A glutamate on one of the target's helices lies among four heavy-chain side chains of the starting antibody: a tyrosine, a serine and two arginines. The target is a helicase helix-turn-helix domain-containing protein from Arachidicoccus sp. BS20, possibly just one domain of it.

Target sequence: MRGTVEGHLMEFVPTGEVDISVFVTENELKELEKFMKKKPELSSSQIFSSFNEKYSHTQIIAVRLWLQSRSEEEKIAALE

Starting antibody Fv: VH: EVQLVESGGGLIQPGGSLRLSCAASGFTFSSYYMSWVRQAPGKGLEWVSVIRRSGSTYYADSVKGRFTISRDNSKNTLYLQMSSLRAEDTAVYYCARAYYMTFDYWGQGTMVTVSS VL: DIQMTQSPFTLSASVGDRVTITCRASQSIGGLLNWYQQKPGKAPKLLIYAALMLRSGVPSRFSGSESGTDFTLTISSLQPEDFATYYCQQSYSVRATFGQGTKVEIK

Here is the predicted structure of the unmutated complex.
Amino acid sequence: MRGTVEGHLMEFVPTGEVDISVFVTENELKELEKFMKKKPELSSSQIFSSFNEKYSHTQIIAVRLWLQSRSEEEKIAALE
Amino acid sequence: EVQLVESGGGLIQPGGSLRLSCAASGFTFSSYYMSWVRQAPGKGLEWVSVIRRSGSTYYADSVKGRFTISRDNSKNTLYLQMSSLRAEDTAVYYCARAYYMTFDYWGQGTMVTVSS
Amino acid sequence: DIQMTQSPFTLSASVGDRVTITCRASQSIGGLLNWYQQKPGKAPKLLIYAALMLRSGVPSRFSGSESGTDFTLTISSLQPEDFATYYCQQSYSVRATFGQGTKVEIK
Repeated sequence: MRGTVEGHLMEFVPTGEVDISVFVTENELKELEKFMKKKPELSSSQIFSSFNEKYSHTQIIAVRLWLQSRSEEEKIAALE
Repeated sequence: EVQLVESGGGLIQPGGSLRLSCAASGFTFSSYYMSWVRQAPGKGLEWVSVIRRSGSTYYADSVKGRFTISRDNSKNTLYLQMSSLRAEDTAVYYCARAYYMTFDYWGQGTMVTVSS
Repeated sequence: DIQMTQSPFTLSASVGDRVTITCRASQSIGGLLNWYQQKPGKAPKLLIYAALMLRSGVPSRFSGSESGTDFTLTISSLQPEDFATYYCQQSYSVRATFGQGTKVEIK
């Protein structure tokens, strides 16, 4: 389960080579993004429990890595 | 097929200057953070510096003001300009590709020895 | 800076043993903890990222766990090629920090 084929794809989420939609729907992404921005210090295990196991660790981690990369891209675009 | 090849290491006296280079291939260089991580002989890993895709730079306190990280995206090359070198800067210097601060590919390193 | 405290510093084990290495962060790090393997004279290799995710190509005998600020790397059945030094590293801050390392030696 851990280290699955989805794990291979996750390595490419921060670069934009793999779209976040491979891991979550648009609505799921909005929910996780809102929660993670409010509580950035929580681990994937704590978020997993907070949503009563609704999202897998893989989904949670993918969204977190996506958020880290997206913030930098927004800063780059603003400078242009 | 990702490759990172460091160069520019050598023996230098305290107070001297040295420029390290890292030639990158097999990936879109401009899409990644790039970092230097060093390892003194027989010791652990110590992060030195990172440069973001935007060109923004960050440094460990031990090197701030003495080292300058830079990148040339047109040449797929990362640089570390080191000045005011001290004995404690003696280490193997690794070039690392990063997504944020996760170092997924490393070069084989270049040795810098600072000694009288 | 965020301190990463690794234990043990040295571990002696035999092929086939279950090996567990621990790493503690000085504060919450959002589970953003990486594990690297380094063999003598070689560059480190990333094994696990985000505490739990096995990098592609890494054998399934490696796994990670997290509980609060405590993290573990487990090798379920040690193989000859696993004798190496292991480092944890937090990627929560742009000011990355590493544990001091755990050398896994042949008994």

All structures and changes in binding here come from computation, not measurement. Antibody residues are marked HC (heavy chain) or LC (light chain), and unmarked residues belong to the target. Numbering is sequential along each chain. The parent is the best design so far.

Round 1 changes LC tyrosine 49 to glycine and LC methionine 53 to leucine. The tyrosine, a framework residue, hydrogen-bonds to the Gly7 backbone and lies against Met10, Glu11 and Leu65; the methionine touches Met10 and Ile61. Built from the starting design, this variant is predicted to be much the weaker binder and is dropped. No reliable pose emerges, but losing the ring plausibly uncovers a hydrophobic patch.

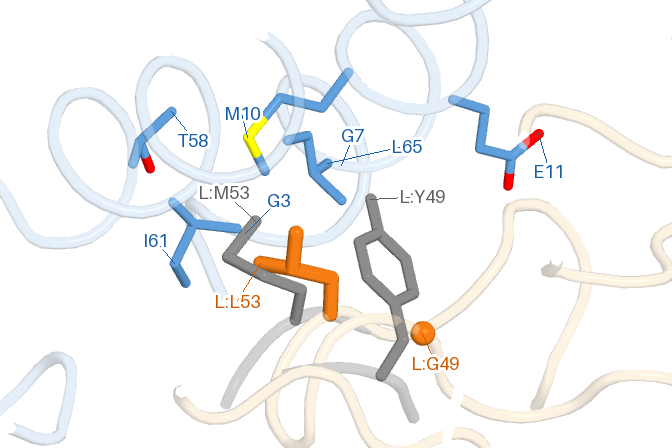
LC tyrosine 49 to glycine and LC methionine 53 to leucine near Met10, Ile61 and Leu65, with old side chains gray, new ones orange and target residues blue. These views use one predicted model apiece and draw its polar contacts as dashes; the description keeps to bonds found in a majority of the models.

In round 2, consider HC tyrosine 100 to valine and LC glycine 30 to alanine. The tyrosine touches Gln68, and the glycine shares a backbone hydrogen bond with Glu41. Predicted affinity is raised, and the variant becomes the parent. The valine meets both Pro14 and Gln68, while the alanine only grazes the target. HC Arg53 gains a salt bridge to Glu73, so the smaller valine may let the heavy chain settle better, though either replacement could be responsible.

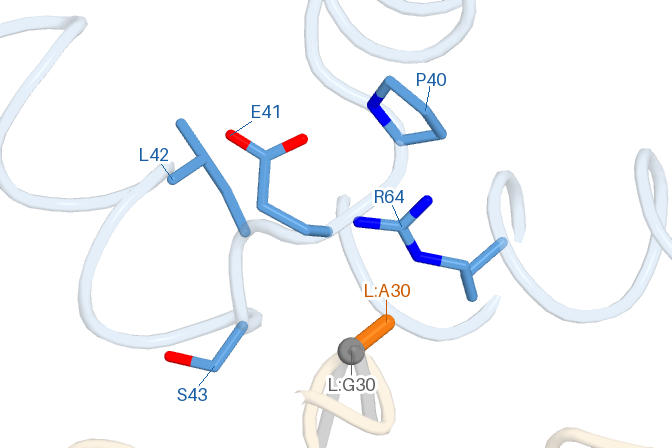
LC glycine 30 to alanine beside Pro40, Glu41 and Leu42.

Round 3 changes HC arginine 53 to glutamate and the lightly contacting LC alanine 30 to leucine. The arginine bonds to Glu72, Glu73 and the Pro14 backbone. With these replacements, computed affinity falls sharply, and the parent stays. The pose is uncertain. The new carboxylate probably repels the target's glutamates, and leucine may crowd the Glu41 loop.

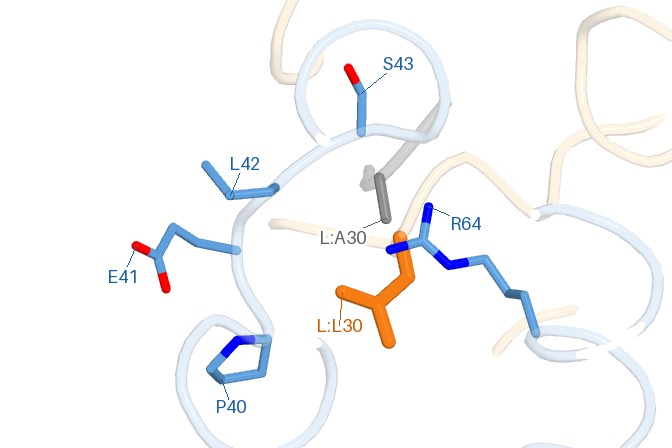
LC alanine 30 to leucine beside Glu41, Ser43 and Arg64.

Round 4 changes HC tyrosine 33 to tryptophan and LC leucine 52 to aspartate. The old residues rest on Glu72 and His57, respectively. The pair is predicted to reduce affinity greatly and is discarded. Without a dependable pose, excess bulk and the cost of burying a charge are only possible explanations.

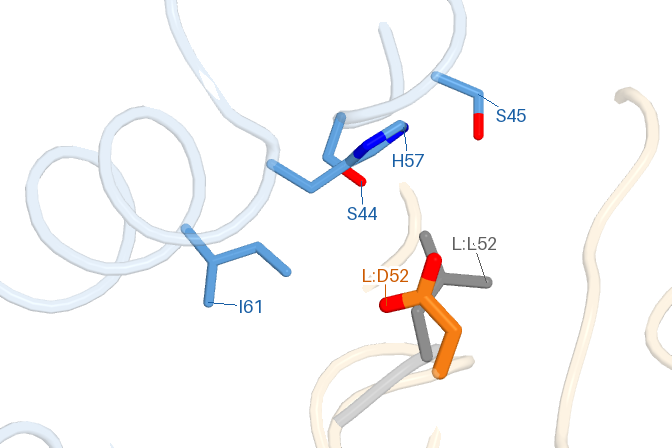
LC leucine 52 to aspartate, overlaid on the parent's pose near His57 and Ile61.

Round 5 changes HC arginine 53 to serine and LC tyrosine 49 to threonine. In this parent, the arginine pairs with Glu73 and the tyrosine covers Met10. In the model, the variant looks like a far worse binder and is set aside. The serine makes no lasting contact, and the threonine hardly reaches Met10. Both seem too short.

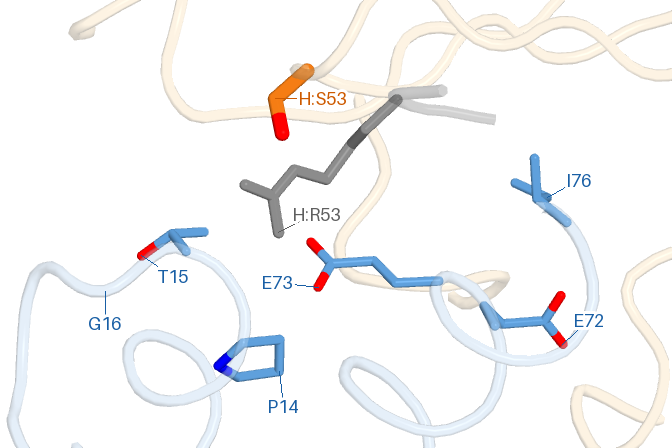
HC arginine 53 to serine near Pro14, Glu72 and Glu73.

Round 6 changes HC arginine 52 to leucine and LC tyrosine 92 to phenylalanine. The arginine forms a salt bridge with Glu72; the tyrosine brushes Pro40 and Gln68. This variant is predicted to be the stronger binder and becomes the parent. Leucine still lies against Glu72, and the phenylalanine's backbone hydrogen-bonds to Gln68. HC Ser54 loses its Glu72 contacts, while HC Arg53 and HC Val100 engage Ser69. The salt bridge appears dispensable, perhaps because it barely repays the cost of stripping water from two charges.

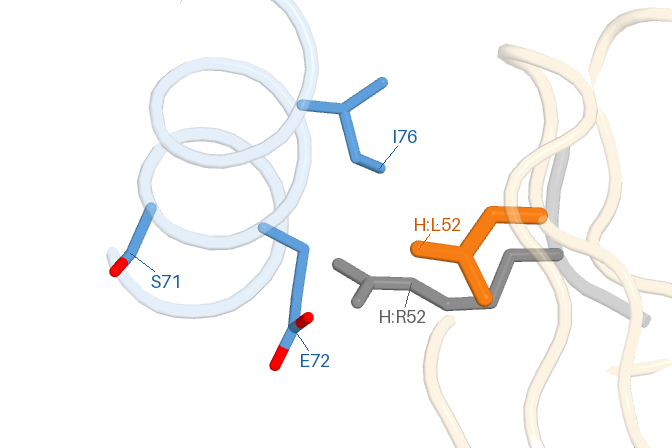
HC arginine 52 to leucine near Ser71, Glu72 and Ile76.

In round 7, consider HC serine 31 to glycine and HC leucine 52 to lysine. The serine skims Thr15, and the leucine touches Glu72. Predicted affinity is lowered, so the parent stays. Lysine meets Glu72 without a salt bridge, and HC Arg53 loses its bonds to the Pro14 and Ser69 backbones. Those losses may outweigh the bonds HC Ser54 regains with Glu72.

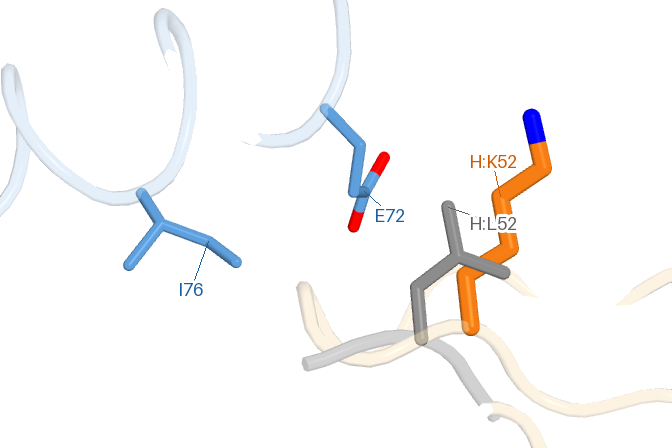
HC leucine 52 to lysine near Glu72 and Ile76.

Round 8 changes LC leucine 32 to tryptophan and LC tyrosine 49 to tryptophan. The leucine touches Arg64, and the tyrosine contacts Gly7 and Met10. With both replacements, modelled affinity falls steeply, and neither is kept. The new rings reach more of the surface around Leu65, but hydrogen bonds to Gly7, Glu17 and Ser44 disappear. Their bulk may shift the whole antibody, so more contact need not mean a better fit.

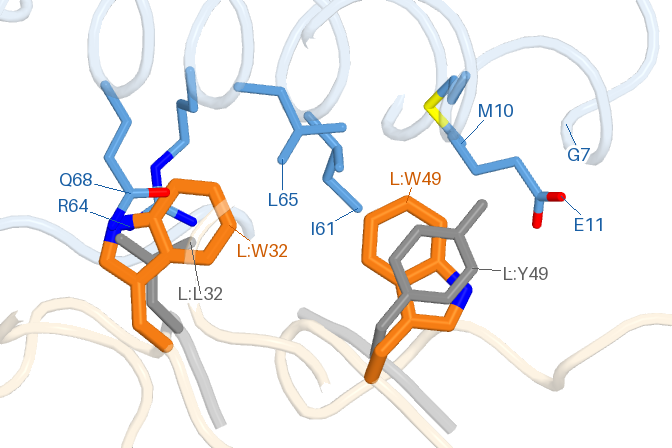
LC leucine 32 and LC tyrosine 49, each changed to tryptophan, near Met10, Arg64 and Leu65.

Round 9 changes HC tyrosine 99 to phenylalanine and LC phenylalanine 92 to leucine. The former residue rests on Glu11 and Pro14; the latter bonds to Gln68 through its backbone. The pair is predicted to enhance affinity and is carried forward. HC Phe99 keeps the same partners, while LC Leu92 only brushes Gln68. The contacts do not explain the gain, although shedding a partly buried hydroxyl could help.

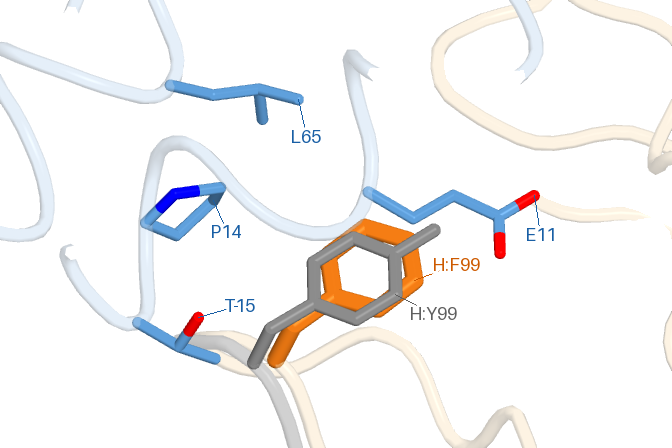
HC tyrosine 99 to phenylalanine near Glu11 and Pro14.

Round 10 changes HC phenylalanine 99 to leucine, over Glu11 and Pro14, and LC leucine 92 to glutamate, beside Gln68. By prediction, this looks like a much worse binder, and the parent stays. Both positions keep their neighbors, but HC Val100 leaves Pro14 and HC Tyr32 loses its bond to Glu17. The ring may brace nearby loops, or the new charge may be poorly accommodated.

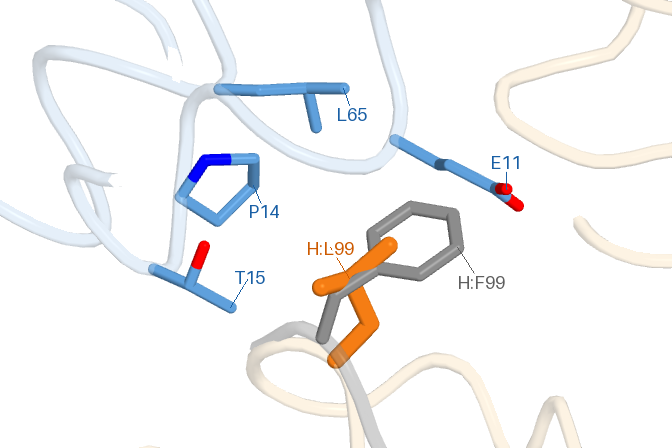
HC phenylalanine 99 to leucine near Glu11, Pro14 and Thr15.

Round 11 returns HC leucine 52 to arginine, against Glu72, and changes LC alanine 30 to tyrosine, at the edge of the Glu41 loop. The variant is expected to be by far the weaker binder and is dropped. No trustworthy pose results. Earlier parents accommodate this arginine, so suspicion falls on bulk at LC position 30, as in round 3.

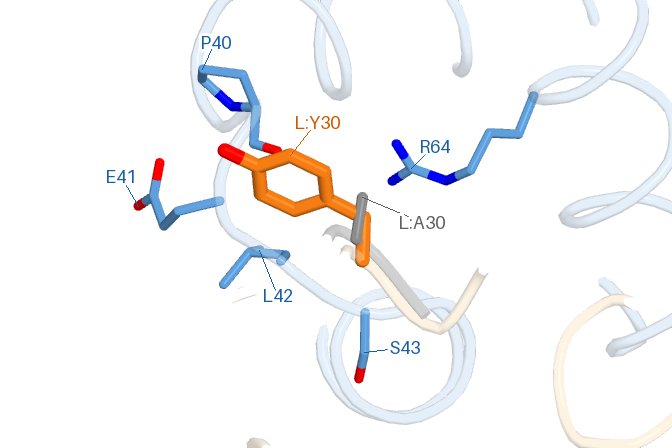
LC alanine 30 to tyrosine beside Pro40, Glu41 and Arg64.

In round 12, consider LC tyrosine 49 to arginine and LC alanine 50 to arginine. Together the old residues cover Met10, Glu11, Ile61 and Leu65. Predicted affinity is greatly lowered, and the parent stays. The pose is unresolved, but two long, charged side chains probably suit this mostly nonpolar patch badly, especially with Arg64 nearby.

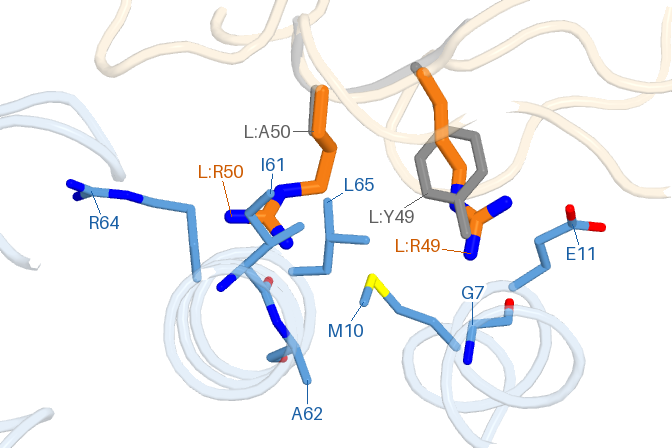
LC tyrosine 49 and LC alanine 50, each changed to arginine, overlaid on the parent's pose near Met10, Ile61 and Arg64.

Round 13 changes HC leucine 52 to tryptophan, at the Glu72 contact, and HC phenylalanine 99 to lysine, at the Glu11 and Pro14 contact. With this pair, computed affinity drops heavily, and the variant is discarded. Tryptophan extends to Glu73 and Ile76, and lysine bonds to the Glu11 backbone without forming a salt bridge. However, HC Arg53 loses Ser69 and HC Val100 loses Pro14, suggesting that the newcomers displace their neighbors.

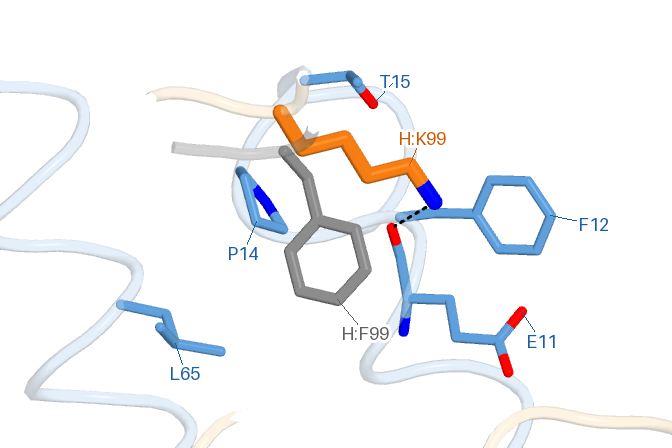
HC phenylalanine 99 to lysine near Glu11, Pro14 and Thr15.

Round 14 changes LC glycine 31 to glutamate and LC leucine 32 to valine. The glycine grazes Ser43, and the leucine leans on Arg64. The pair is predicted to reduce affinity severely and is not kept. Glutamate gains a salt bridge to Arg64 and hydrogen bonds to Ser44, but valine scarcely reaches Arg64, and LC Glu66 loses bonds to Ser44 and the Ser45 backbone. The two LC glutamates may compete for one site.

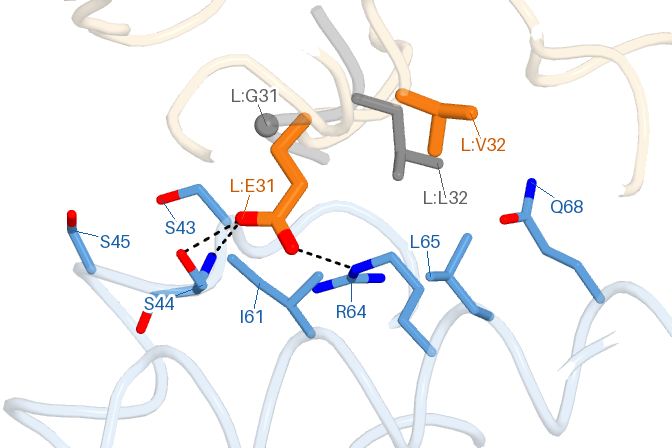
LC glycine 31 to glutamate and LC leucine 32 to valine near Ser44, Ser45 and Arg64.

Round 15 changes HC tyrosine 32 to serine and LC serine 28 to tyrosine. The old tyrosine touches Thr15 and bonds to Glu17; the old serine bonds to the Glu41 backbone. The modelled variant looks like a worse binder and is set aside. HC Ser32 has no stable contact, and LC Tyr28 merely skims Glu41. The lost hydrogen bonds are the likely cost.

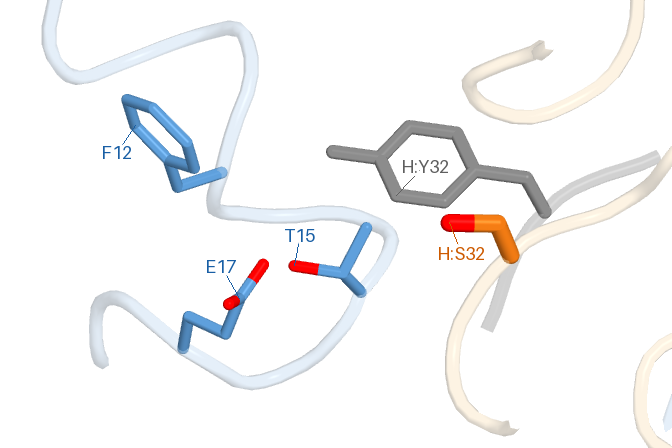
HC tyrosine 32 to serine near Phe12, Thr15 and Glu17.

The best design is the round 9 variant, predicted to bind far better than the start, with a confidently modelled interface. It carries HC Leu52, HC Phe99, HC Val100, LC Ala30 and LC Leu92.

Final sequence: VH: EVQLVESGGGLIQPGGSLRLSCAASGFTFSSYYMSWVRQAPGKGLEWVSVILRSGSTYYADSVKGRFTISRDNSKNTLYLQMSSLRAEDTAVYYCARAFVMTFDYWGQGTMVTVSS VL: DIQMTQSPFTLSASVGDRVTITCRASQSIAGLLNWYQQKPGKAPKLLIYAALMLRSGVPSRFSGSESGTDFTLTISSLQPEDFATYYCQQSLSVRATFGQGTKVEIK

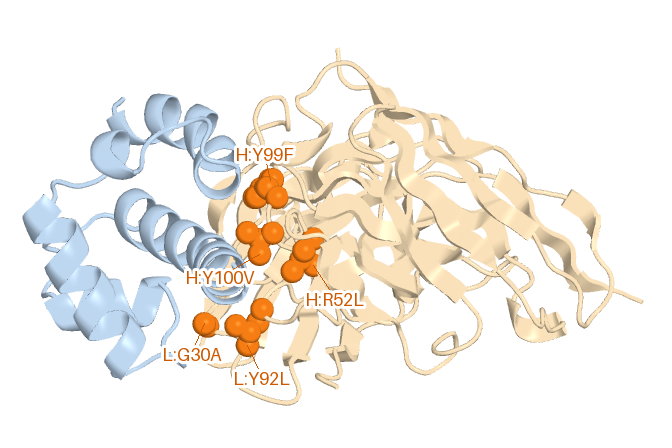
The final complex, with the target pale blue, the antibody pale orange and side chains that differ from the start as orange spheres.

Because every replacement has a partner, preferences at single positions remain inferences. On the light chain, the predictions favor covering Met10, Ile61 and Leu65 with LC Tyr49, LC Ala50 and LC Met53; every variant lacking that tyrosine fares far worse. They also favor a small LC residue 30, leucines at LC positions 32, 52 and 92, and hydrogen bonding from LC Ser28 and LC Glu66. On the heavy chain, they favor HC Arg53 reaching Glu73, HC Tyr32 reaching Glu17, HC Tyr33 and an uncharged HC Leu52 against Glu72, and nonpolar HC Phe99 and HC Val100 around Pro14. They argue against bulk beside the Glu41 loop, charge on the hydrophobic patch, an acidic residue facing Glu72 and Glu73, and large side chains that win new contacts at the expense of existing hydrogen bonds.